Shaping a minibinder against apolipoprotein D from Labrus bergylta

The starting design is a 77-residue helical minibinder, modelled against apolipoprotein D, a lipocalin. Every structure and binding effect described here is inferred by computation, and none has been observed experimentally.

Target: SFYFLDLCPKAAVQENFDAARYLGKWYDIQRLPHSFQKGECCTATYSLKSPGVIGVMNQELLADGTINSISGSAWAKDASEPAKLLVSFFEFSPPASYWVLSTDYDNYSLVYSCTDLGVAHVEFAWIMSRQPTLSEETLEDLHSTLMSIGVKVEKLLTTNQDPALCSAM

Starting design: EEYYGMSEKEYKKFILDKLFKEFEEVVDERYKFLLKELKKMMEEDIEEMSMEEFKKFVKEFKRKLKKAKKKKKKKKQ

In silico complex, binder last:
Amino acid sequence: SFYFLDLCPKAAVQENFDAARYLGKWYDIQRLPHSFQKGECCTATYSLKSPGVIGVMNQELLADGTINSISGSAWAKDASEPAKLLVSFFEFSPPASYWVLSTDYDNYSLVYSCTDLGVAHVEFAWIMSRQPTLSEETLEDLHSTLMSIGVKVEKLLTTNQDPALCSAM
Amino acid sequence: EEYYGMSEKEYKKFILDKLFKEFEEVVDERYKFLLKELKKMMEEDIEEMSMEEFKKFVKEFKRKLKKAKKKKKKKKQ
Repeated sequence: SFYFLDLCPKAAVQENFDAARYLGKWYDIQRLPHSFQKGECCTATYSLKSPGVIGVMNQELLADGTINSISGSAWAKDASEPAKLLVSFFEFSPPASYWVLSTDYDNYSLVYSCTDLGVAHVEFAWIMSRQPTLSEETLEDLHSTLMSIGVKVEKLLTTNQDPALCSAM
Repeated sequence: EEYYGMSEKEYKKFILDKLFKEFEEVVDERYKFLLKELKKMMEEDIEEMSMEEFKKFVKEFKRKLKKAKKKKKKKKQ
């Protein structure tokens, strides 16, 4: 499940994470389910908003054919840990953790988010790609990394990125 | 186990509902939106537990609740 009656796991993150190389568009390939996504063809686009602040734009294609967009900001909580980001979409909501566990910048990104609620923690995860697809070999490697921190990879959902559906994105 | 005339499934849900009422009291207001999702996930898990496993789950939940209540009380001082 995406919860446990213990603290969020410790996880190794991307060494020497370079936020400048991480900018641009990412396609959502797989994710742990959450109730907030309603569409397909999901993408995240990252841009430089100001020094130390990344602009975030997440988009999805809804069943009625409209594009739903949400914008926010991301930044490193501690500059010495550049791969451990915080993301905010709403001024009055707490920022969410966004840990880049692994990325090669040009192909894939593995993102993990975990929130401790005292009695339990809630986790989210995303596998993203610079292309609407990702090879089976890469997916297997990323699944192994998620399993090593206790994530149940059988719970991952695949996002529809079929070009026939997603061409307007 | 038949308890208060409930089936096992009904009893498990009854206990979980009570635990979540207490849990809501100690969770930061800004994060309460996650509790509905979390409860649904736990409801699914407890259906698959034996009663022995469920009793262990409840014991651990209560232990963490007690700890969380202490932490919240300290923060208000």

The binder sits mainly on hydrophobic side chains. Its first helix places Phe23 against target Leu117 and Val119. The second runs from Arg30 and Tyr31, at target Pro94, through Leu34, at Thr115 and Leu117, to Leu38, Met41, Met42 and Asp45, around target Tyr3. On the third, Phe57 and Glu60 meet target Leu5, Phe61 and Leu65 meet Val119, and Lys64 touches both. Each variant is built on the best design so far, the incumbent, and compared with it.

1. F23M, L35F and E37V together are likely neutral for binding, and the starting design stays. Binder Met23 covers target Leu117 and Val119 as the phenylalanine did, and position 35 still only grazes Leu117. Val37 reaches target Phe124, whereas the glutamate merely brushed His34 and Ser35, but binder Leu34 slips off Leu117. The gain and loss may cancel.

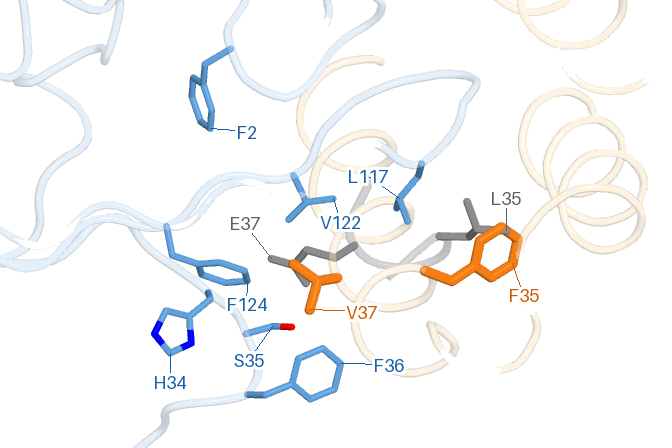
Close-up of E37V and L35F near target His34, Ser35, Leu117 and Phe124, with old side chains gray, new ones orange and target residues blue. Throughout, dashed lines are the polar contacts of just the one model drawn; only those that persist from model to model count as bonds in the text.

2. Adding Y31F, F33Y and K64I is predicted to make binding much weaker, so they are dropped. The aromatic swaps keep their partners: target Pro94, Thr115 and Leu117 for position 31, and Phe36 for position 33. Ile64 still lies against target Leu5 and Val119, but lacks the amine with which lysine hydrogen-bonded to the Leu5 backbone. That may contribute, though it seems little to explain so large a fall.

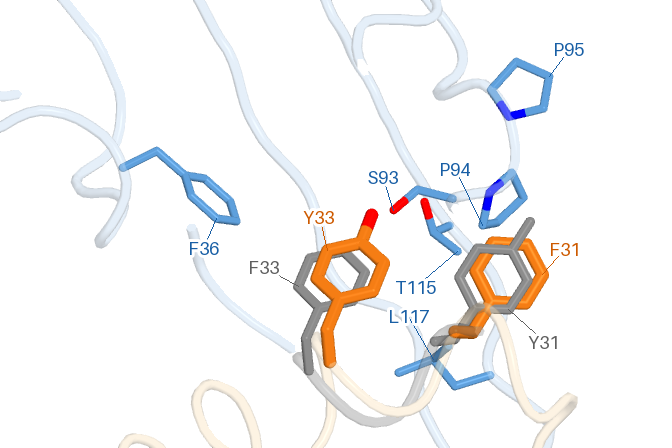
Close-up of Y31F and F33Y with target Phe36, Pro94, Thr115 and Leu117.

3. Carrying F33Y, K56E and A68M, the modelled complex appears more stable, and this variant becomes the incumbent. Binder Met68 reaches target Gly118, which alanine did not. Tyr33 stays on target Phe36, and position 56 has no steady partner before or after. The interface also shifts: binder Leu34 gains Val122, Met49 and Phe57 gain Phe2, and Leu38, Met41 and Met42 give up contacts with the target's N-terminus. No single mutation can take the credit.

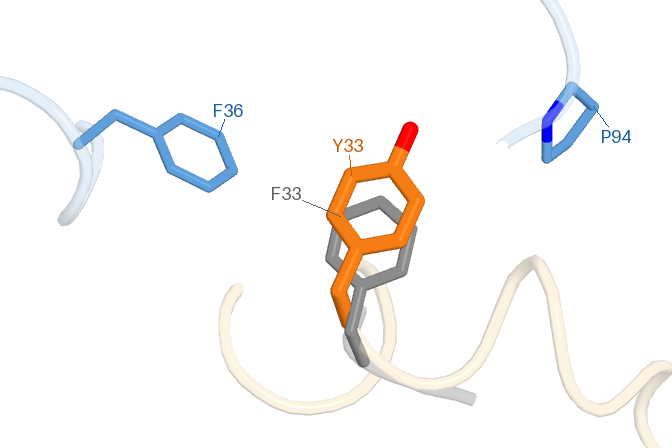
Close-up of F33Y with target Phe36 and Pro94.

4. L34N, E37M and D45M are likely very detrimental to binding and are discarded. The model cannot place this variant reliably, so only the old contacts can be read. Binder Leu34 covered target Thr115, Leu117, Val122 and Phe124, a largely nonpolar surface that should suit asparagine poorly. Glu37 hydrogen-bonded to target Ser35, while Asp45 bonded to Tyr3 and paired with Lys155, roles methionine cannot fill.

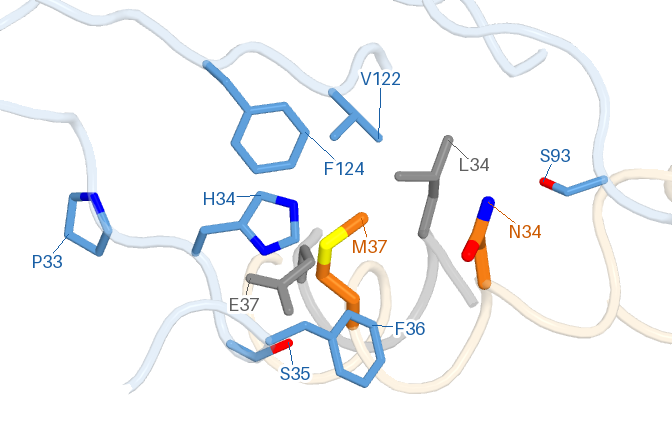
Close-up of E37M and L34N with target His34, Ser35, Val122 and Phe124.

5. Adding F23I, K40T and K64L is expected to weaken binding, and the incumbent holds. Binder Ile23 keeps target Val119 but no longer spans to Leu117, perhaps for lack of reach. Thr40 loses only a glancing contact with target Ser35, and Leu64 has the same neighbours as the lysine. Elsewhere, binder Met49 and Phe57 leave Phe2 and Leu65 leaves Val119, suggesting a generally looser fit.

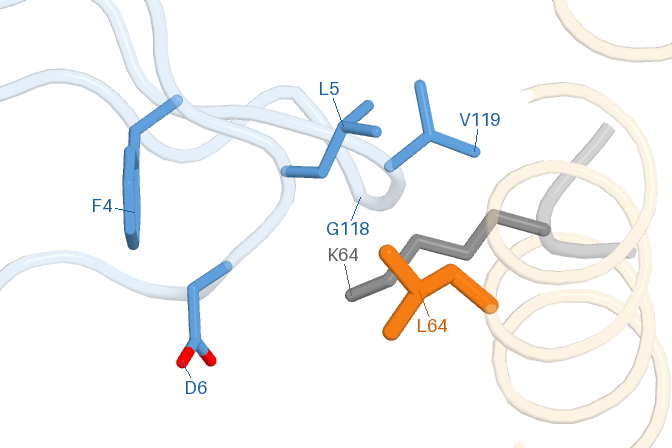
Close-up of K64L with target Phe4, Leu5 and Val119.

6. With Y31N, Y33P and E37R, the predicted complex appears less stable, and the variant is set aside. Binder Asn31 retains only target Leu117, and Pro33 loses Phe36. Arg37 just skims target Pro33 and Ser35, giving up the glutamate's hydrogen bonds and packing. Proline, having no backbone NH, may also distort the binder's second helix.

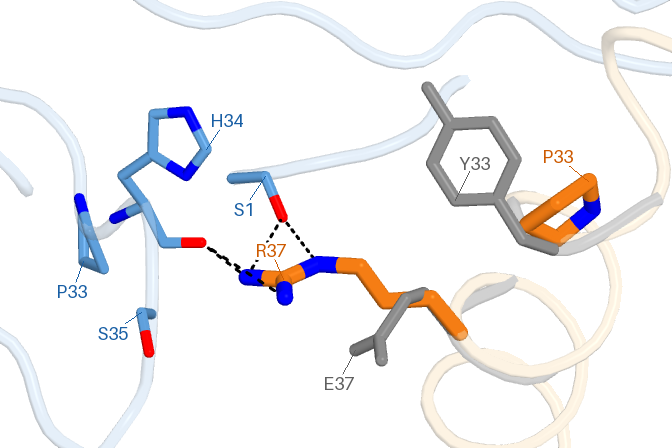
Close-up of E37R and Y33P with target Pro33, His34 and Ser35, the old binder laid onto the new pose.

7. M41R alone is likely beneficial for binding and is carried forward. The methionine simply rested on target Val122. Binder Arg41 lies against target Phe4 and hydrogen-bonds to the backbones of Pro33 and Glu123. Arginine plausibly suits this spot because its long stem can pack while its guanidinium donates to exposed carbonyls. Binder Met68 also gains Val119, although Asp45 loses its bond to Tyr3 and Phe57 leaves Phe4.

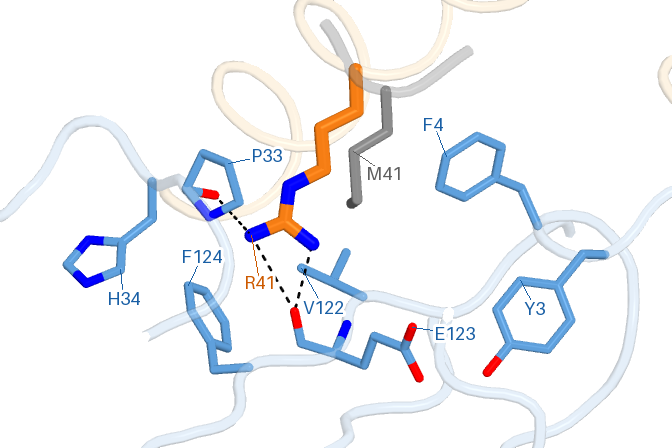
Close-up of M41R with target Phe4, Pro33, Val122 and Glu123.

8. Adding E24S, D45E and K66E should leave predicted binding about the same, so the incumbent is unchanged. Binder positions 24 and 66 do not engage the target in either form. Glu45 keeps the aspartate's contact with target Phe4 and moves the salt bridge from Lys155 to Lys152, apparently an even trade.

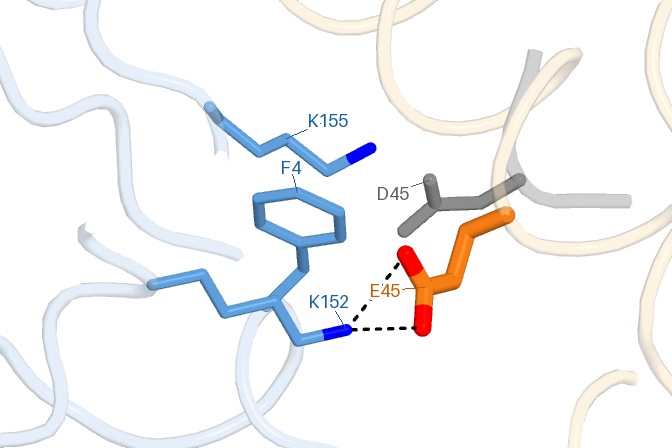
Close-up of D45E with target Phe4, Lys152 and Lys155.

9. Carrying L38F, F61Y and K64V, the computed complex appears far less stable, and none is kept. Binder Leu38 sat among target Phe4, Ala120 and Val122, and the ring extends this to Leu117 and Val119. Yet binder Leu34 loses Leu117 and Val122, and Arg41 loses Phe4, so the extra bulk may crowd its neighbours. Tyr61 stays on target Val119, while Val64 loses both packing and hydrogen bonding to Leu5. The cost cannot be divided among them.

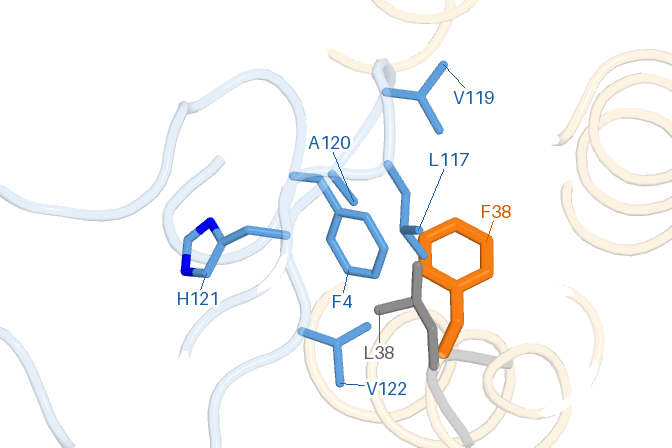
Close-up of L38F with target Phe4, Leu117, Val119, Ala120 and Val122.

10. R41M, D45W and F61N are likely strongly detrimental to binding and go no further. Back as methionine, binder position 41 loses the backbone hydrogen bonds and holds no steady contact. Trp45 forfeits the salt bridge and only grazes target Phe4, and Asn61 hardly reaches Val119. Binder Glu44 picks up target Lys155 and Glu37 gains some packing, apparently too little to compensate.

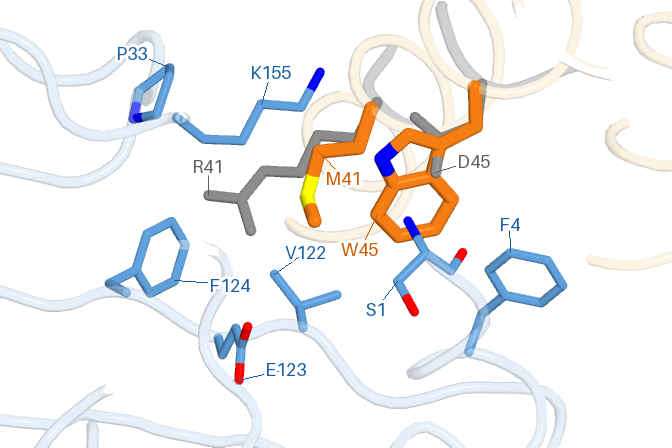
Close-up of R41M and D45W with target Phe4, Pro33, Glu123 and Lys155.

11. Adding R30Y, L38Q and K64L is predicted to weaken binding greatly, leaving the incumbent in place. Binder Tyr30 rests on target Pro94 as the arginine did, and Leu64 keeps its packing without the bond to Leu5. Gln38 keeps Ala120 and Val122 and hydrogen-bonds to the backbone of target His121, but both it and binder Arg41 lose Phe4. The new bond probably repays little of the cost of an amide in this nonpolar setting.

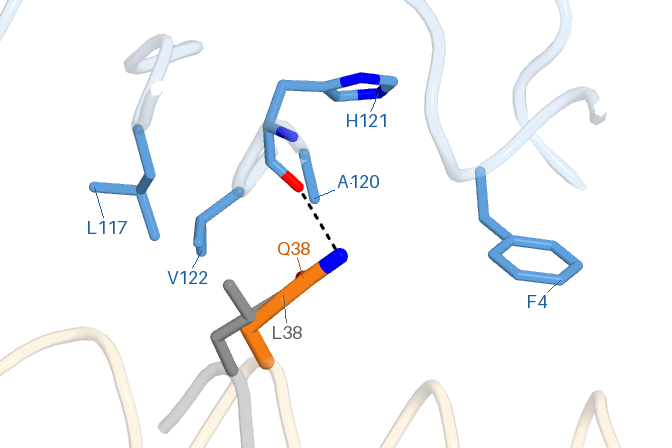
Close-up of L38Q with target Phe4, Ala120, His121 and Val122.

12. With L38D alone, the modelled complex appears far less stable, and the mutation is rejected. Binder Asp38 leaves target Phe4, Ala120 and Val122 and only brushes Ser1 and Phe2. Binder Arg41 loses its packing and backbone bonds, while Phe20, Phe23 and Leu35 now meet the target's N-terminus. The binder seems to shift rather than bury a carboxylate, which singles out position 38 as a likely anchor.

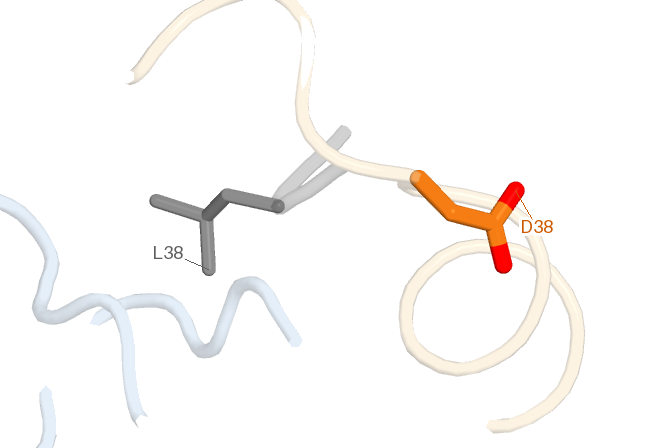
Close-up of L38D, with the old binder laid onto the new pose and no target residues drawn.

13. F23H, R41L and F57V are likely detrimental to binding and are not retained. Binder His23 keeps its packing and adds a hydrogen bond to the backbone of target Leu117. Leu41, however, has no side-chain donor and only skims target Pro33 and Val122. The smaller Val57 keeps target Phe2 but loses Leu5, and binder Leu38 comes off Val122. The result fits the value of arginine at 41 without isolating it.

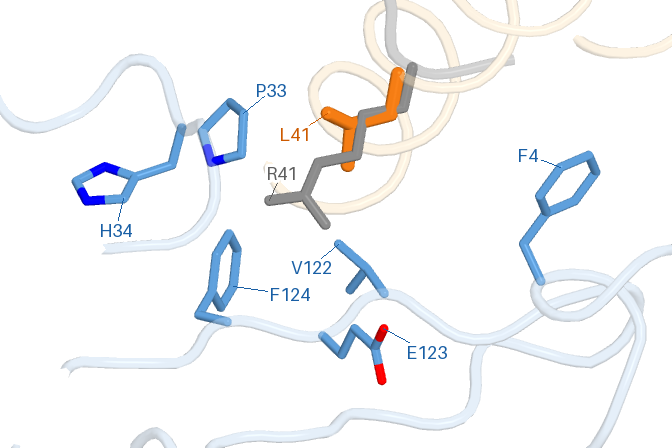
Close-up of R41L with target Phe4, Pro33, Val122 and Glu123.

14. Adding Y31K is expected to make little difference to binding, so the tyrosine stays. Binder Lys31 gives up target Pro94, but keeps Thr115 and Leu117 and hydrogen-bonds to the backbone of Asp116. Binder Val27 gains Leu117, and Leu34 gains Phe36. An aromatic ring therefore seems dispensable here if the replacement can still pack and offer something in return.

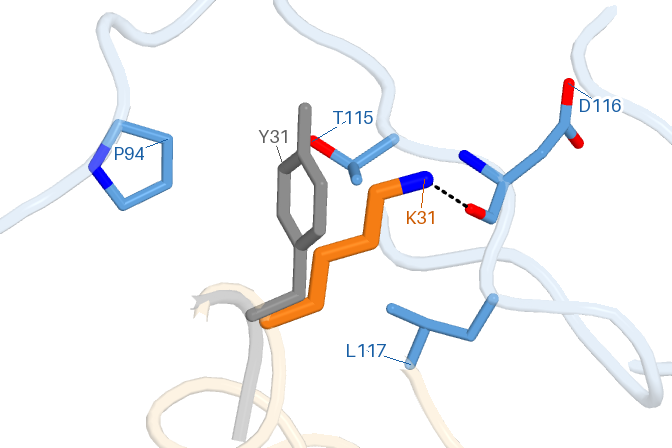
Close-up of Y31K with target Pro94, Thr115, Asp116 and Leu117.

15. Carrying E37I, D45E and M68S, the predicted complex appears more stable, and this becomes the incumbent. Binder Ile37 trades the hydrogen bonds to target Ser35 for packing on Phe124, while keeping His34. Glu45 pairs with target Lys152 and binder Glu44 takes Lys155, so both lysines have partners. Binder Phe23 gains Ala120 and Phe61 gains Leu5. Ser68 only grazes target Gly118 and Val119, suggesting the methionine's packing was not essential. The gain belongs to the set, since D45E also appeared in the neutral variant 8.

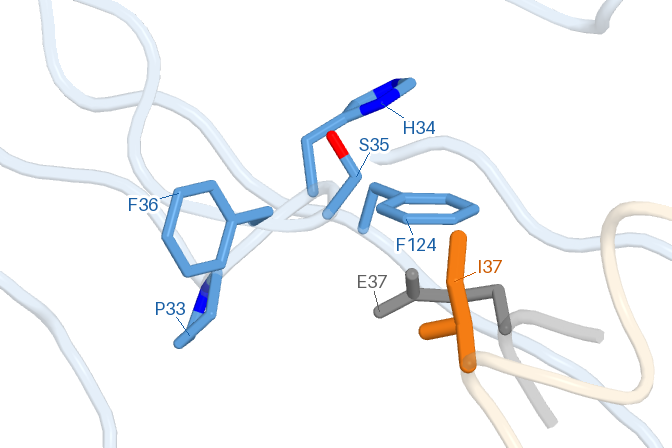
Close-up of E37I with target His34, Ser35 and Phe124.

16. L34T, E44Q and F57P are likely detrimental to binding and are dropped. The smaller, more polar binder Thr34 keeps only target Val122, losing Thr115, Leu117 and Phe124. Uncharged Gln44 loses the salt bridge to target Lys155. Pro57 touches target Ser1 and Phe2 but leaves Leu5, and may disturb the binder's third helix. Scattered new contacts with target Phe36 and Leu117 do not appear to compensate.

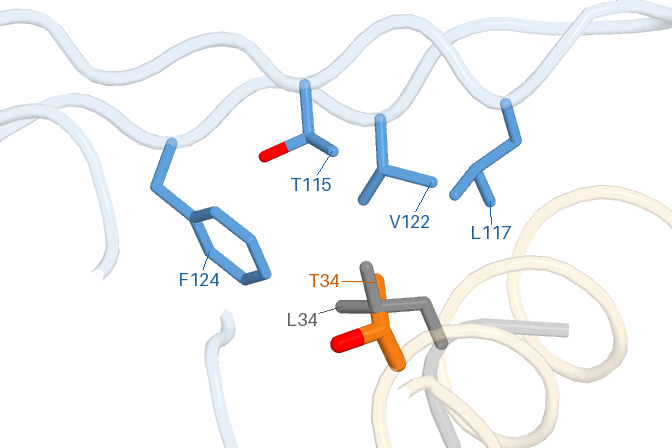
Close-up of L34T with target Thr115, Leu117, Val122 and Phe124.

The best design overall is variant 15, carrying F33Y, E37I, M41R, D45E, K56E and A68S relative to the start. It is predicted to bind far better than the starting design, with a confidently modelled interface.

Final design: EEYYGMSEKEYKKFILDKLFKEFEEVVDERYKYLLKILKKRMEEEIEEMSMEEFKEFVKEFKRKLKKSKKKKKKKKQ

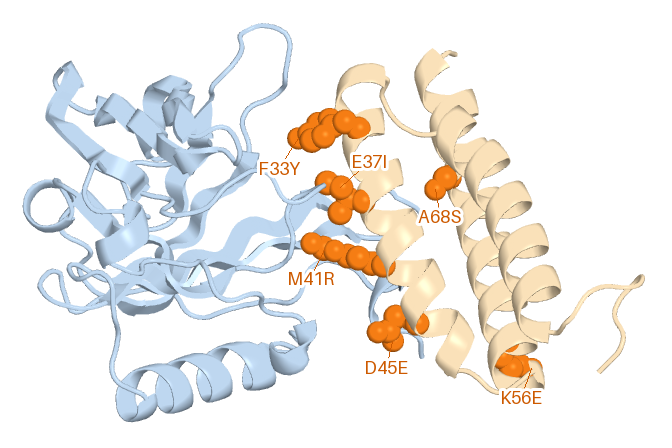
The whole final complex, with the target pale blue, the binder pale orange and side chains that differ from the start shown as orange spheres.

For this target, the predictions favor a closely fitted hydrophobic centre: binder Leu34 over target Thr115, Leu117, Val122 and Phe124, and Leu38 between Phe4 and Val122. Every variant altering either leucine fares worse, though only L38D was tested alone. Around them, binder Phe23, Phe57 and Phe61 cover target Leu117, Val119, Phe2 and Leu5, and a branched nonpolar residue at 37 can reach Phe124.

The best-supported polar feature is binder Arg41, bonding to the backbones of target Pro33 and Glu123. The predictions also favor acids at binder positions 44 and 45, facing target Lys155 and Lys152, and keeping Lys64 by target Leu5, although these were only changed alongside other mutations. Binder position 31 accepts tyrosine or lysine. They argue against charge at 38 above all and, less directly, against polar residues at 34 or 38, extra bulk at 38, nonpolar replacements at 41, 45 or 64, and proline in the contacting helices.